The binder covers a largely helical face of a phage tail assembly protein from Dyella sp. M7H15-1, where hydrophobic side chains lie among charged ones. The target sequence may represent just one domain.

Target sequence: MWKTWFTTAAAWICCRLRARHWGCDVSDDYQKPDYIEEVDGGVVITLAAPATINGQSVQTLSMREPCGRDLKAAQNAKGTDADKEFRLFANLLECTPADVEELTLRNLRRVQEAFKFFRGSDQSE

The binder is a nanobody, and its starting sequence is: QVQLVESGGGLVQPGRSLRLSCAASGYTLFLSDVAWYRQAPGKQRELVASIFSAFGIEYADSVKGRFTISRDNGKNTVYLQMNSLKPEDTAVYYCNVEDYDYWGQGTQVTVSS

In silico complex, binder last:
Amino acid sequence: MWKTWFTTAAAWICCRLRARHWGCDVSDDYQKPDYIEEVDGGVVITLAAPATINGQSVQTLSMREPCGRDLKAAQNAKGTDADKEFRLFANLLECTPADVEELTLRNLRRVQEAFKFFRGSDQSE
Amino acid sequence: QVQLVESGGGLVQPGRSLRLSCAASGYTLFLSDVAWYRQAPGKQRELVASIFSAFGIEYADSVKGRFTISRDNGKNTVYLQMNSLKPEDTAVYYCNVEDYDYWGQGTQVTVSS
């Protein structure tokens, strides 16, 4: 149980605590938001309000773990930085860019935080 | 390896403008949480501005309306446009990639008559 998701998350957690909170080192619930739950192959994001995804009203989103190809494909897509962001998230959430564009800003922020969770997680040096 | 290089600091009179640049190599800044911090002598380092995306920009209250953070992904560079500079803006300004806690060496900004 405790070993199943912790190899990457624990390293990320440790880096975030040392980097962001010099004097806050207690074994507290550091920075992973409570609306993000790590699961095999990704995270589940609890939304602040229901959203329509693939024609369905949902309370949660599943984001698969991004890889370098996902980031490269999004960076190479045409359009503004916003368009690139929406395309990346649509691919990771397995929905359309239009679905991502229609998210409330509170829900979009939760999607952004889930992505950031993966990006900074494995910093073994 | 990742390097962050700040530039654009200097000595300016109150009310003038400066633009700081933070150029990254070895790491793409696209959808990275990049921040500008500053530290004046004898004070704690404080957040000035941060950018994740066009929709993820935050400012300290003390600089809101005067400073603008932006990113040019084609140049892998984050900027801090500082307008209406005041003596209390005098500090060393640092660029930080918060995902990995990478820091530049800092650039001095001095606002003095």

Numbering is sequential along each chain and follows no antibody scheme. All structures and binding effects here are computed, not measured.

At the start, the binder's CDR1 loop sets F30 against target L71, A74, Q75 and K84, and L31 against target E85 and F115. CDR2 places F52 on target Q112, F115 and K116, while CDR3 reaches target R119 and Q123. Each round mutates the best design so far, and its mutations are carried forward only if the variant replaces that design.

Round 1. What does L31→K/D33→E do in CDR1?

Result: The pair is predicted to be strongly damaging. Binder L31 lay against target F115 and D33 formed a salt bridge with target K116, but the variant cannot be placed reliably. A charge at a hydrophobic contact and a lengthened acid are both possible causes.

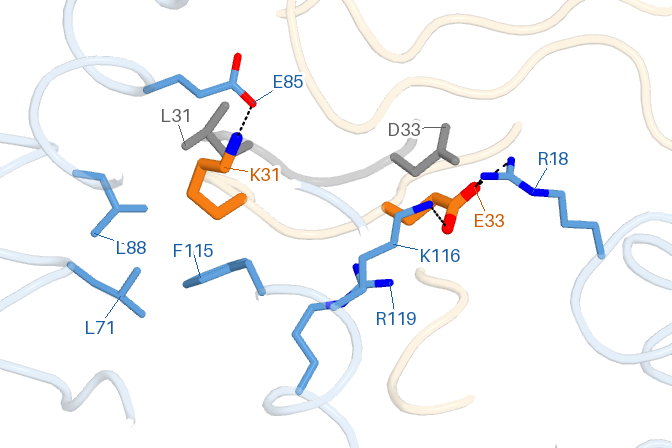
L31→K/D33→E with target E85, F115, K116 and R119; old side chains are gray, new ones orange and target residues blue. Throughout, dashed lines are the polar contacts of just the one model drawn; the discussion ignores those that don't recur across predictions.

Round 2. How does T28→L/S32→P fare in the same loop?

Result: Predicted affinity is lower. Binder T28 only grazed the target, whereas S32 hydrogen-bonded to target R119. Proline lacks a hydroxyl and constrains the backbone, which may matter, but no dependable complex emerges.

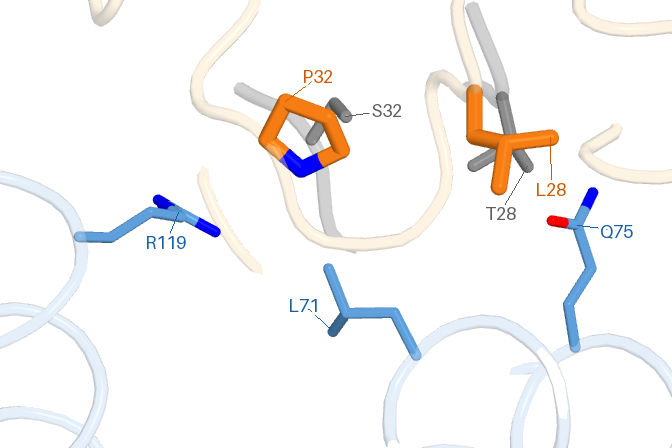
T28→L/S32→P with target L71, Q75 and R119.

Round 3. What follows from T28→P/F55→R/E98→D, one mutation in each CDR?

Result: Predicted affinity falls sharply, and the binding mode is uncertain. Of the original residues, only F55 made substantial contact, with target A82, F86 and L108. Arginine probably suits that hydrophobic patch poorly, though the other mutations may contribute.

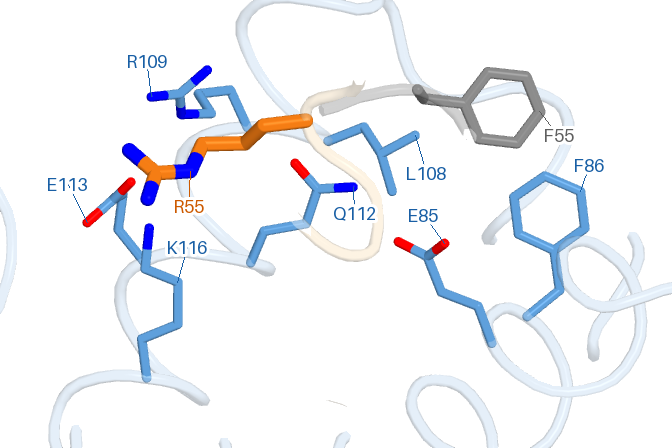
F55→R, overlaid on the earlier design's pose, with target F86, L108 and R109.

Round 4. What about E98→A alone, in CDR3?

Result: It is predicted to be tolerated, without gain, and is not kept. Neither side chain holds a steady target contact, although the binder shifts and its Y27 hydrogen-bonds to target R119.

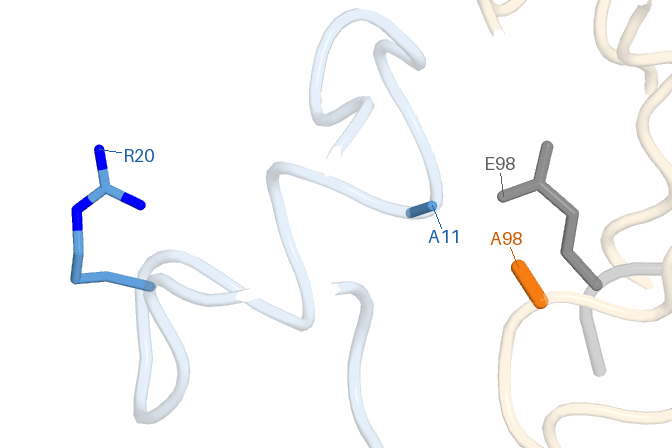
E98→A with target A11 and R20.

Round 5. What is the effect of F52→W in CDR2?

Result: This mutation is predicted to impair binding. The phenylalanine rested on target Q112, F115 and K116. Tryptophan's larger ring may not fit there, although the model is too uncertain to show a clash.

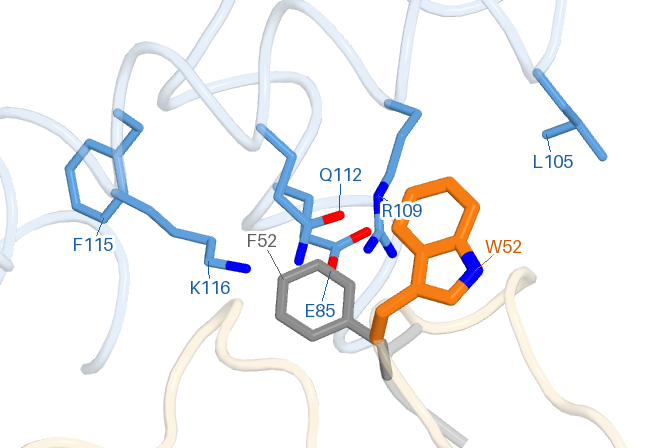
F52→W with target Q112, F115 and K116.

Round 6. How does CDR3 respond to D99→R/Y100→N?

Result: Predicted affinity rises, and this becomes the best design so far. Binder D99 leaned on target R119; arginine instead lies along target K116 and G120 and hydrogen-bonds to the K116 backbone. Binder N100 keeps tyrosine's contact with target Q123 and bonds to the R119 backbone. Both new side chains can donate hydrogen bonds to carbonyls at the helix end, a plausible source of the gain. Binder S32 loses its bond to target R119, while Y27 gains one.

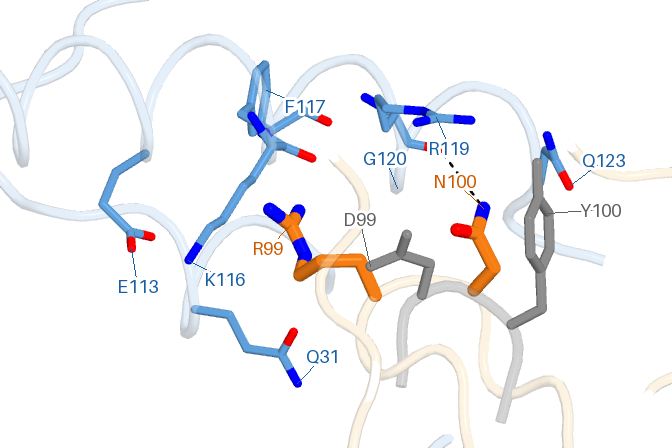
D99→R/Y100→N with target K116, R119, G120 and Q123.

Round 7. What happens with S32→D/R99→V?

Result: The predicted effect is strongly negative. Binder D32 forms a salt bridge with target R119, which serine merely brushed. However, V99, now against target Y30, gives up arginine's bond to the target K116 backbone, and binder N100 loses its backbone partner too. These losses may outweigh the new ion pair.

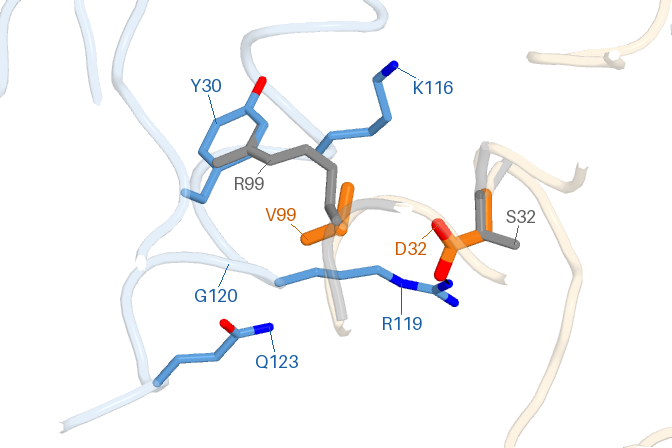
S32→D/R99→V with target Y30, K116 and R119, the old binder overlaid on the new pose.

Round 8. Where does S32→T/S53→G/N100→D lead?

Result: Predicted affinity is much lower. Binder position 32 stays marginal, but glycine removes the hydroxyl with which S53 bonded to target E85 and Q112. Binder D100 bonds to target Q123 instead of the R119 backbone, and F52 leaves target F89 and F115. No single mutation can be blamed.

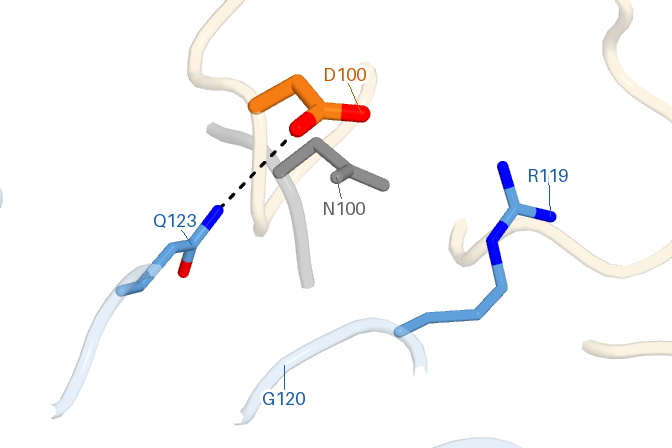
N100→D with target R119, G120 and Q123.

Round 9. What does L31→I do by itself?

Result: The swap is predicted to impair binding severely. Isoleucine keeps leucine's contacts with target E85 and F115 and adds L88 and F89, but the backbone bond from this position to target R119 disappears. Binder F52 loses target F89, and R99 and N100 lose their bonds to the target backbone. Branching next to the backbone may reseat the binder, so extra local contact need not help.

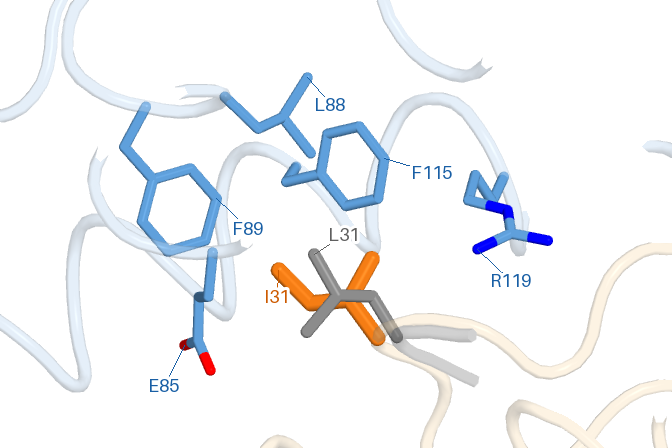
L31→I with target E85, L88, F89 and F115.

Round 10. How does F30→L/L31→S/F52→T turn out?

Result: A large fall in affinity is predicted, with no trustworthy arrangement of the complex. All these binder side chains shrink, probably stripping hydrophobic cover from target L71, F89 and F115.

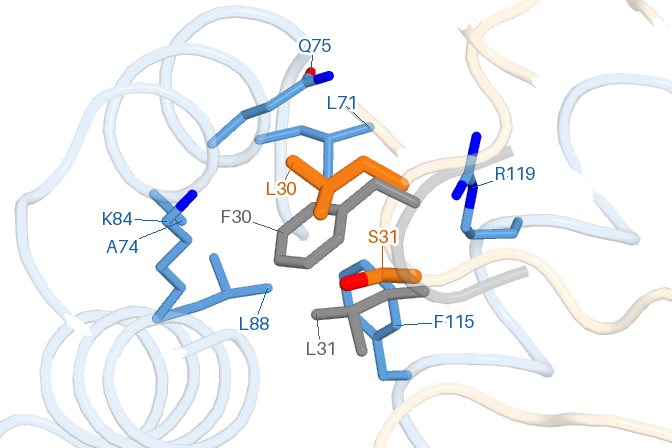
F30→L/L31→S, overlaid on the earlier design's pose, with target L71, K84, F115 and R119.

Round 11. And F52→I alone?

Result: It is predicted to be damaging. Phenylalanine spanned target F89, Q112, F115 and K116, whereas isoleucine only skims K116. Together with round 5, this suggests that the site needs a ring of phenylalanine's size, beyond hydrophobicity alone.

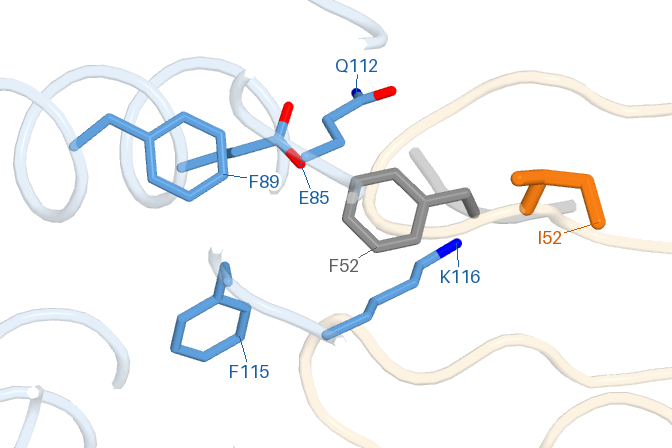
F52→I with target F89, Q112, F115 and K116.

Round 12. What comes of F30→L/F52→H?

Result: Predicted affinity drops steeply, and the binder's placement is unresolved. Leucine offers less surface than F30 did to target L71, Q75, D81 and K84, while histidine brings a polar ring to the site beside target F89 and F115. Either could be responsible.

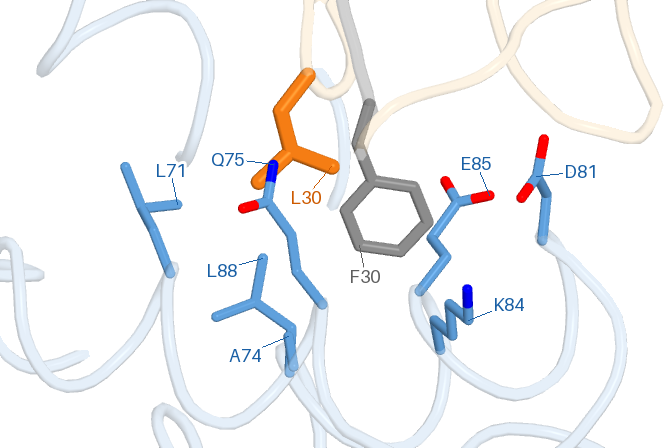
F30→L with target L71, Q75, D81 and K84.

Round 13. What is the effect of F55→L/G56→Y/E98→K?

Result: The set is predicted to be advantageous and gives the new best design so far. Binder L55 retains target A82 and F86 but lets go of L108. Where glycine made no steady contact, Y56 lies against target R109, Q112 and K116 and hydrogen-bonds to E113. Binder K98 has no lasting partner, and R99 gains a bond to the target F117 backbone. Tyrosine's new surface is the likeliest benefit, though it is not tested alone.

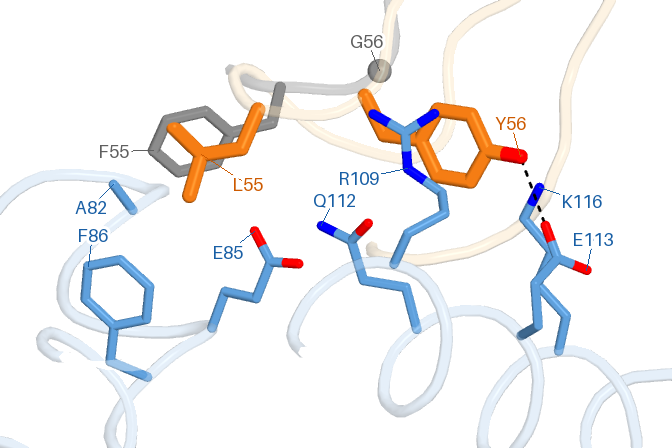
F55→L/G56→Y with target F86, R109, Q112, E113 and K116.

Round 14. How does Y56→F/R99→S/N100→E compare?

Result: The predicted effect is negative and large. Binder F56 still touches target R109 and Q112 but has no hydroxyl for E113. Serine keeps only target G120 among arginine's partners, and E100 loses asparagine's bond to the target R119 backbone. Lost hydrogen bonds in both loops probably add up.

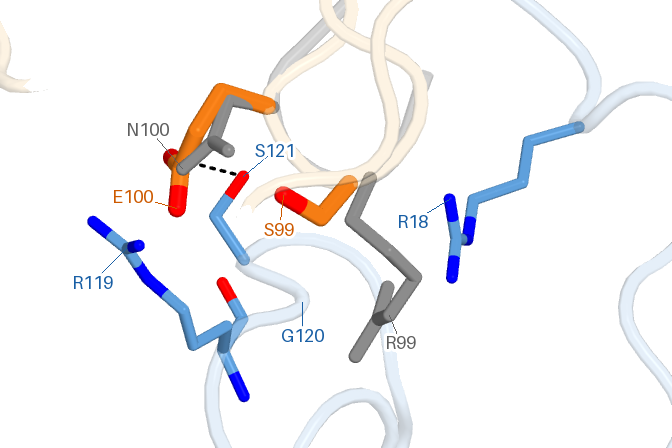
R99→S/N100→E with target R119, G120 and S121, the old binder overlaid on the new pose.

Round 15. What does L31→V/L55→Y/Y56→I bring?

Result: Predicted affinity is far lower. Binder Y55 regains target L108, but I56 only grazes target Q112, surrendering tyrosine's broad contact. Like isoleucine earlier, V31 reaches target L88 and F89, and binder F52 again loses F89, this time along with F115. Both the lost ring and the branched residue are suspects.

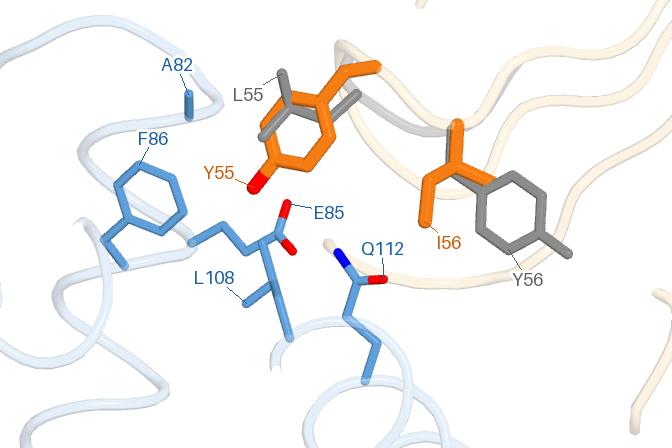
L55→Y/Y56→I with target F86, L108 and Q112, the old binder overlaid on the new pose.

Round 16. What if L55→F/R99→D/N100→Y restores the starting residues at these positions?

Result: The reversal is predicted to impair binding. Binder F55 recovers target L108, D99 forms a salt bridge with target R119, and Y100 bonds through its backbone to target Q123. Yet the bonds from R99 and N100 to the target's K116, F117 and R119 backbone vanish. As in round 7, an ion pair with R119 seems not to compensate.

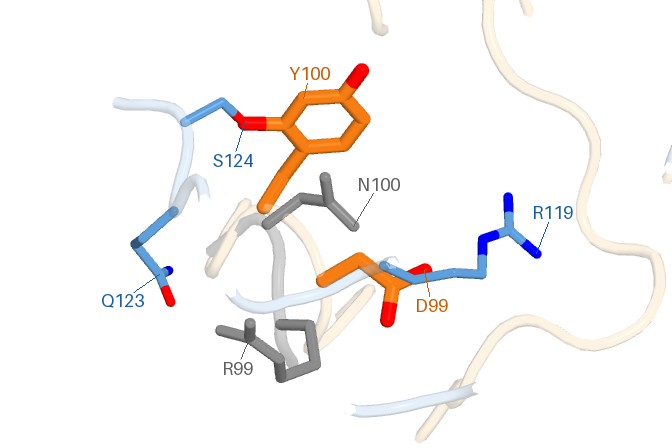
R99→D/N100→Y with target R119, Q123 and S124, the old binder overlaid on the new pose.

Round 17. What about N100→D/D101→S in CDR3?

Result: Predicted affinity is essentially unchanged, and the pair is not kept. Binder position 100 loses its bond to the target R119 backbone, position 101 has no steady contact either way, and T28 gains a bond to target Q75. Asparagine therefore looks dispensable here, which points toward R99 as the more important CDR3 residue.

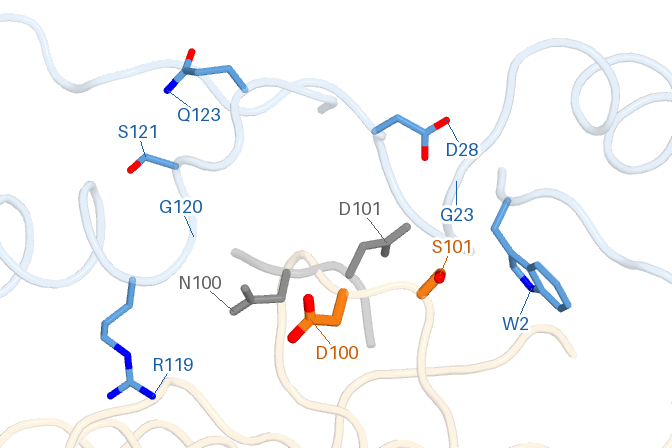
N100→D/D101→S with target R119, G120, S121 and Q123.

Round 18. What does Y27→K do in CDR1?

Result: It is predicted to improve binding and is kept. Tyrosine hydrogen-bonded to target R119, whereas lysine lies against target E125, where opposite charges may help, although no salt bridge is seen. The binder also resettles: T28 bonds to target Q75 and S32 to target R119, while N100 releases the R119 backbone.

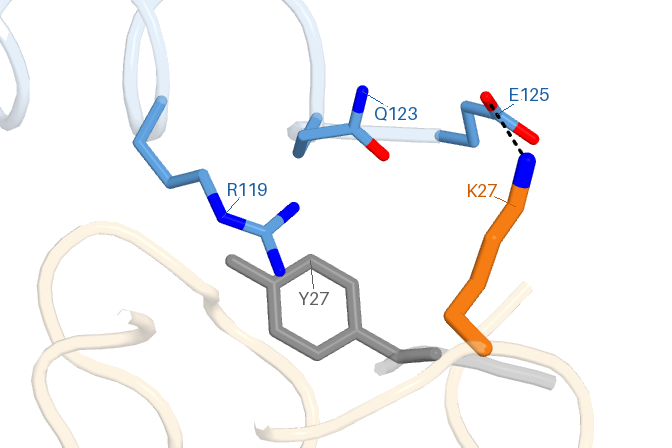
Y27→K with target R119, Q123 and E125.

The best design overall carries Y27→K/F55→L/G56→Y/E98→K/D99→R/Y100→N. Its predicted affinity is much higher than that of the start, and its interface is modelled with confidence.

Final sequence: QVQLVESGGGLVQPGRSLRLSCAASGKTLFLSDVAWYRQAPGKQRELVASIFSALYIEYADSVKGRFTISRDNGKNTVYLQMNSLKPEDTAVYYCNVKRNDYWGQGTQVTVSS

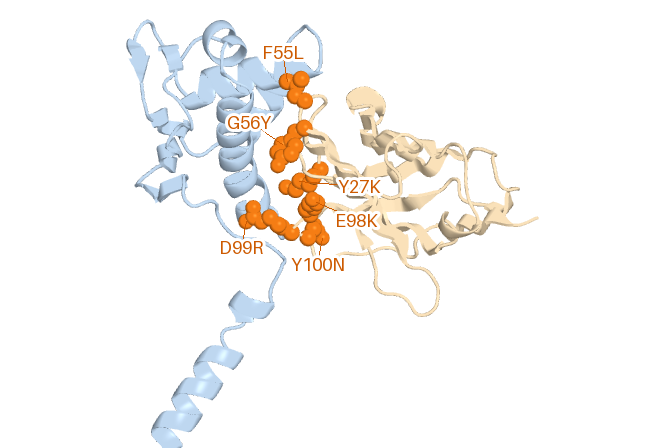
The final complex, with the target pale blue, the binder pale orange and side chains that differ from the start as orange spheres.

For this target, the predictions favor a hydrophobic center made of binder F30, L31 and F52, covering target L71, F89 and F115. Shape matters most clearly at 31 and 52, where leucine and phenylalanine fare best. Beside them, the favored design has a hydrophobic residue at 55 for target F86, and tyrosine at 56, whose ring covers target R109, Q112 and K116 while its hydroxyl reaches E113.

Around this center, the predictions favor arginine at binder 99 for the backbone of target K116 and F117, and lysine at 27 near target E125. The binder's CDR1 backbone and S32 hold target R119, while D33, S53 and framework N73 pair with target K116, E85 and D81, respectively. Binder positions 98, 100 and 101 appear more permissive. The predictions argue against isoleucine at 31 and against bulkier or non-aromatic residues at 52. Less directly, from combined mutations, they disfavor shrinking F30, placing charges at 31 or 55, and giving up R99 even when a salt bridge to target R119 is gained.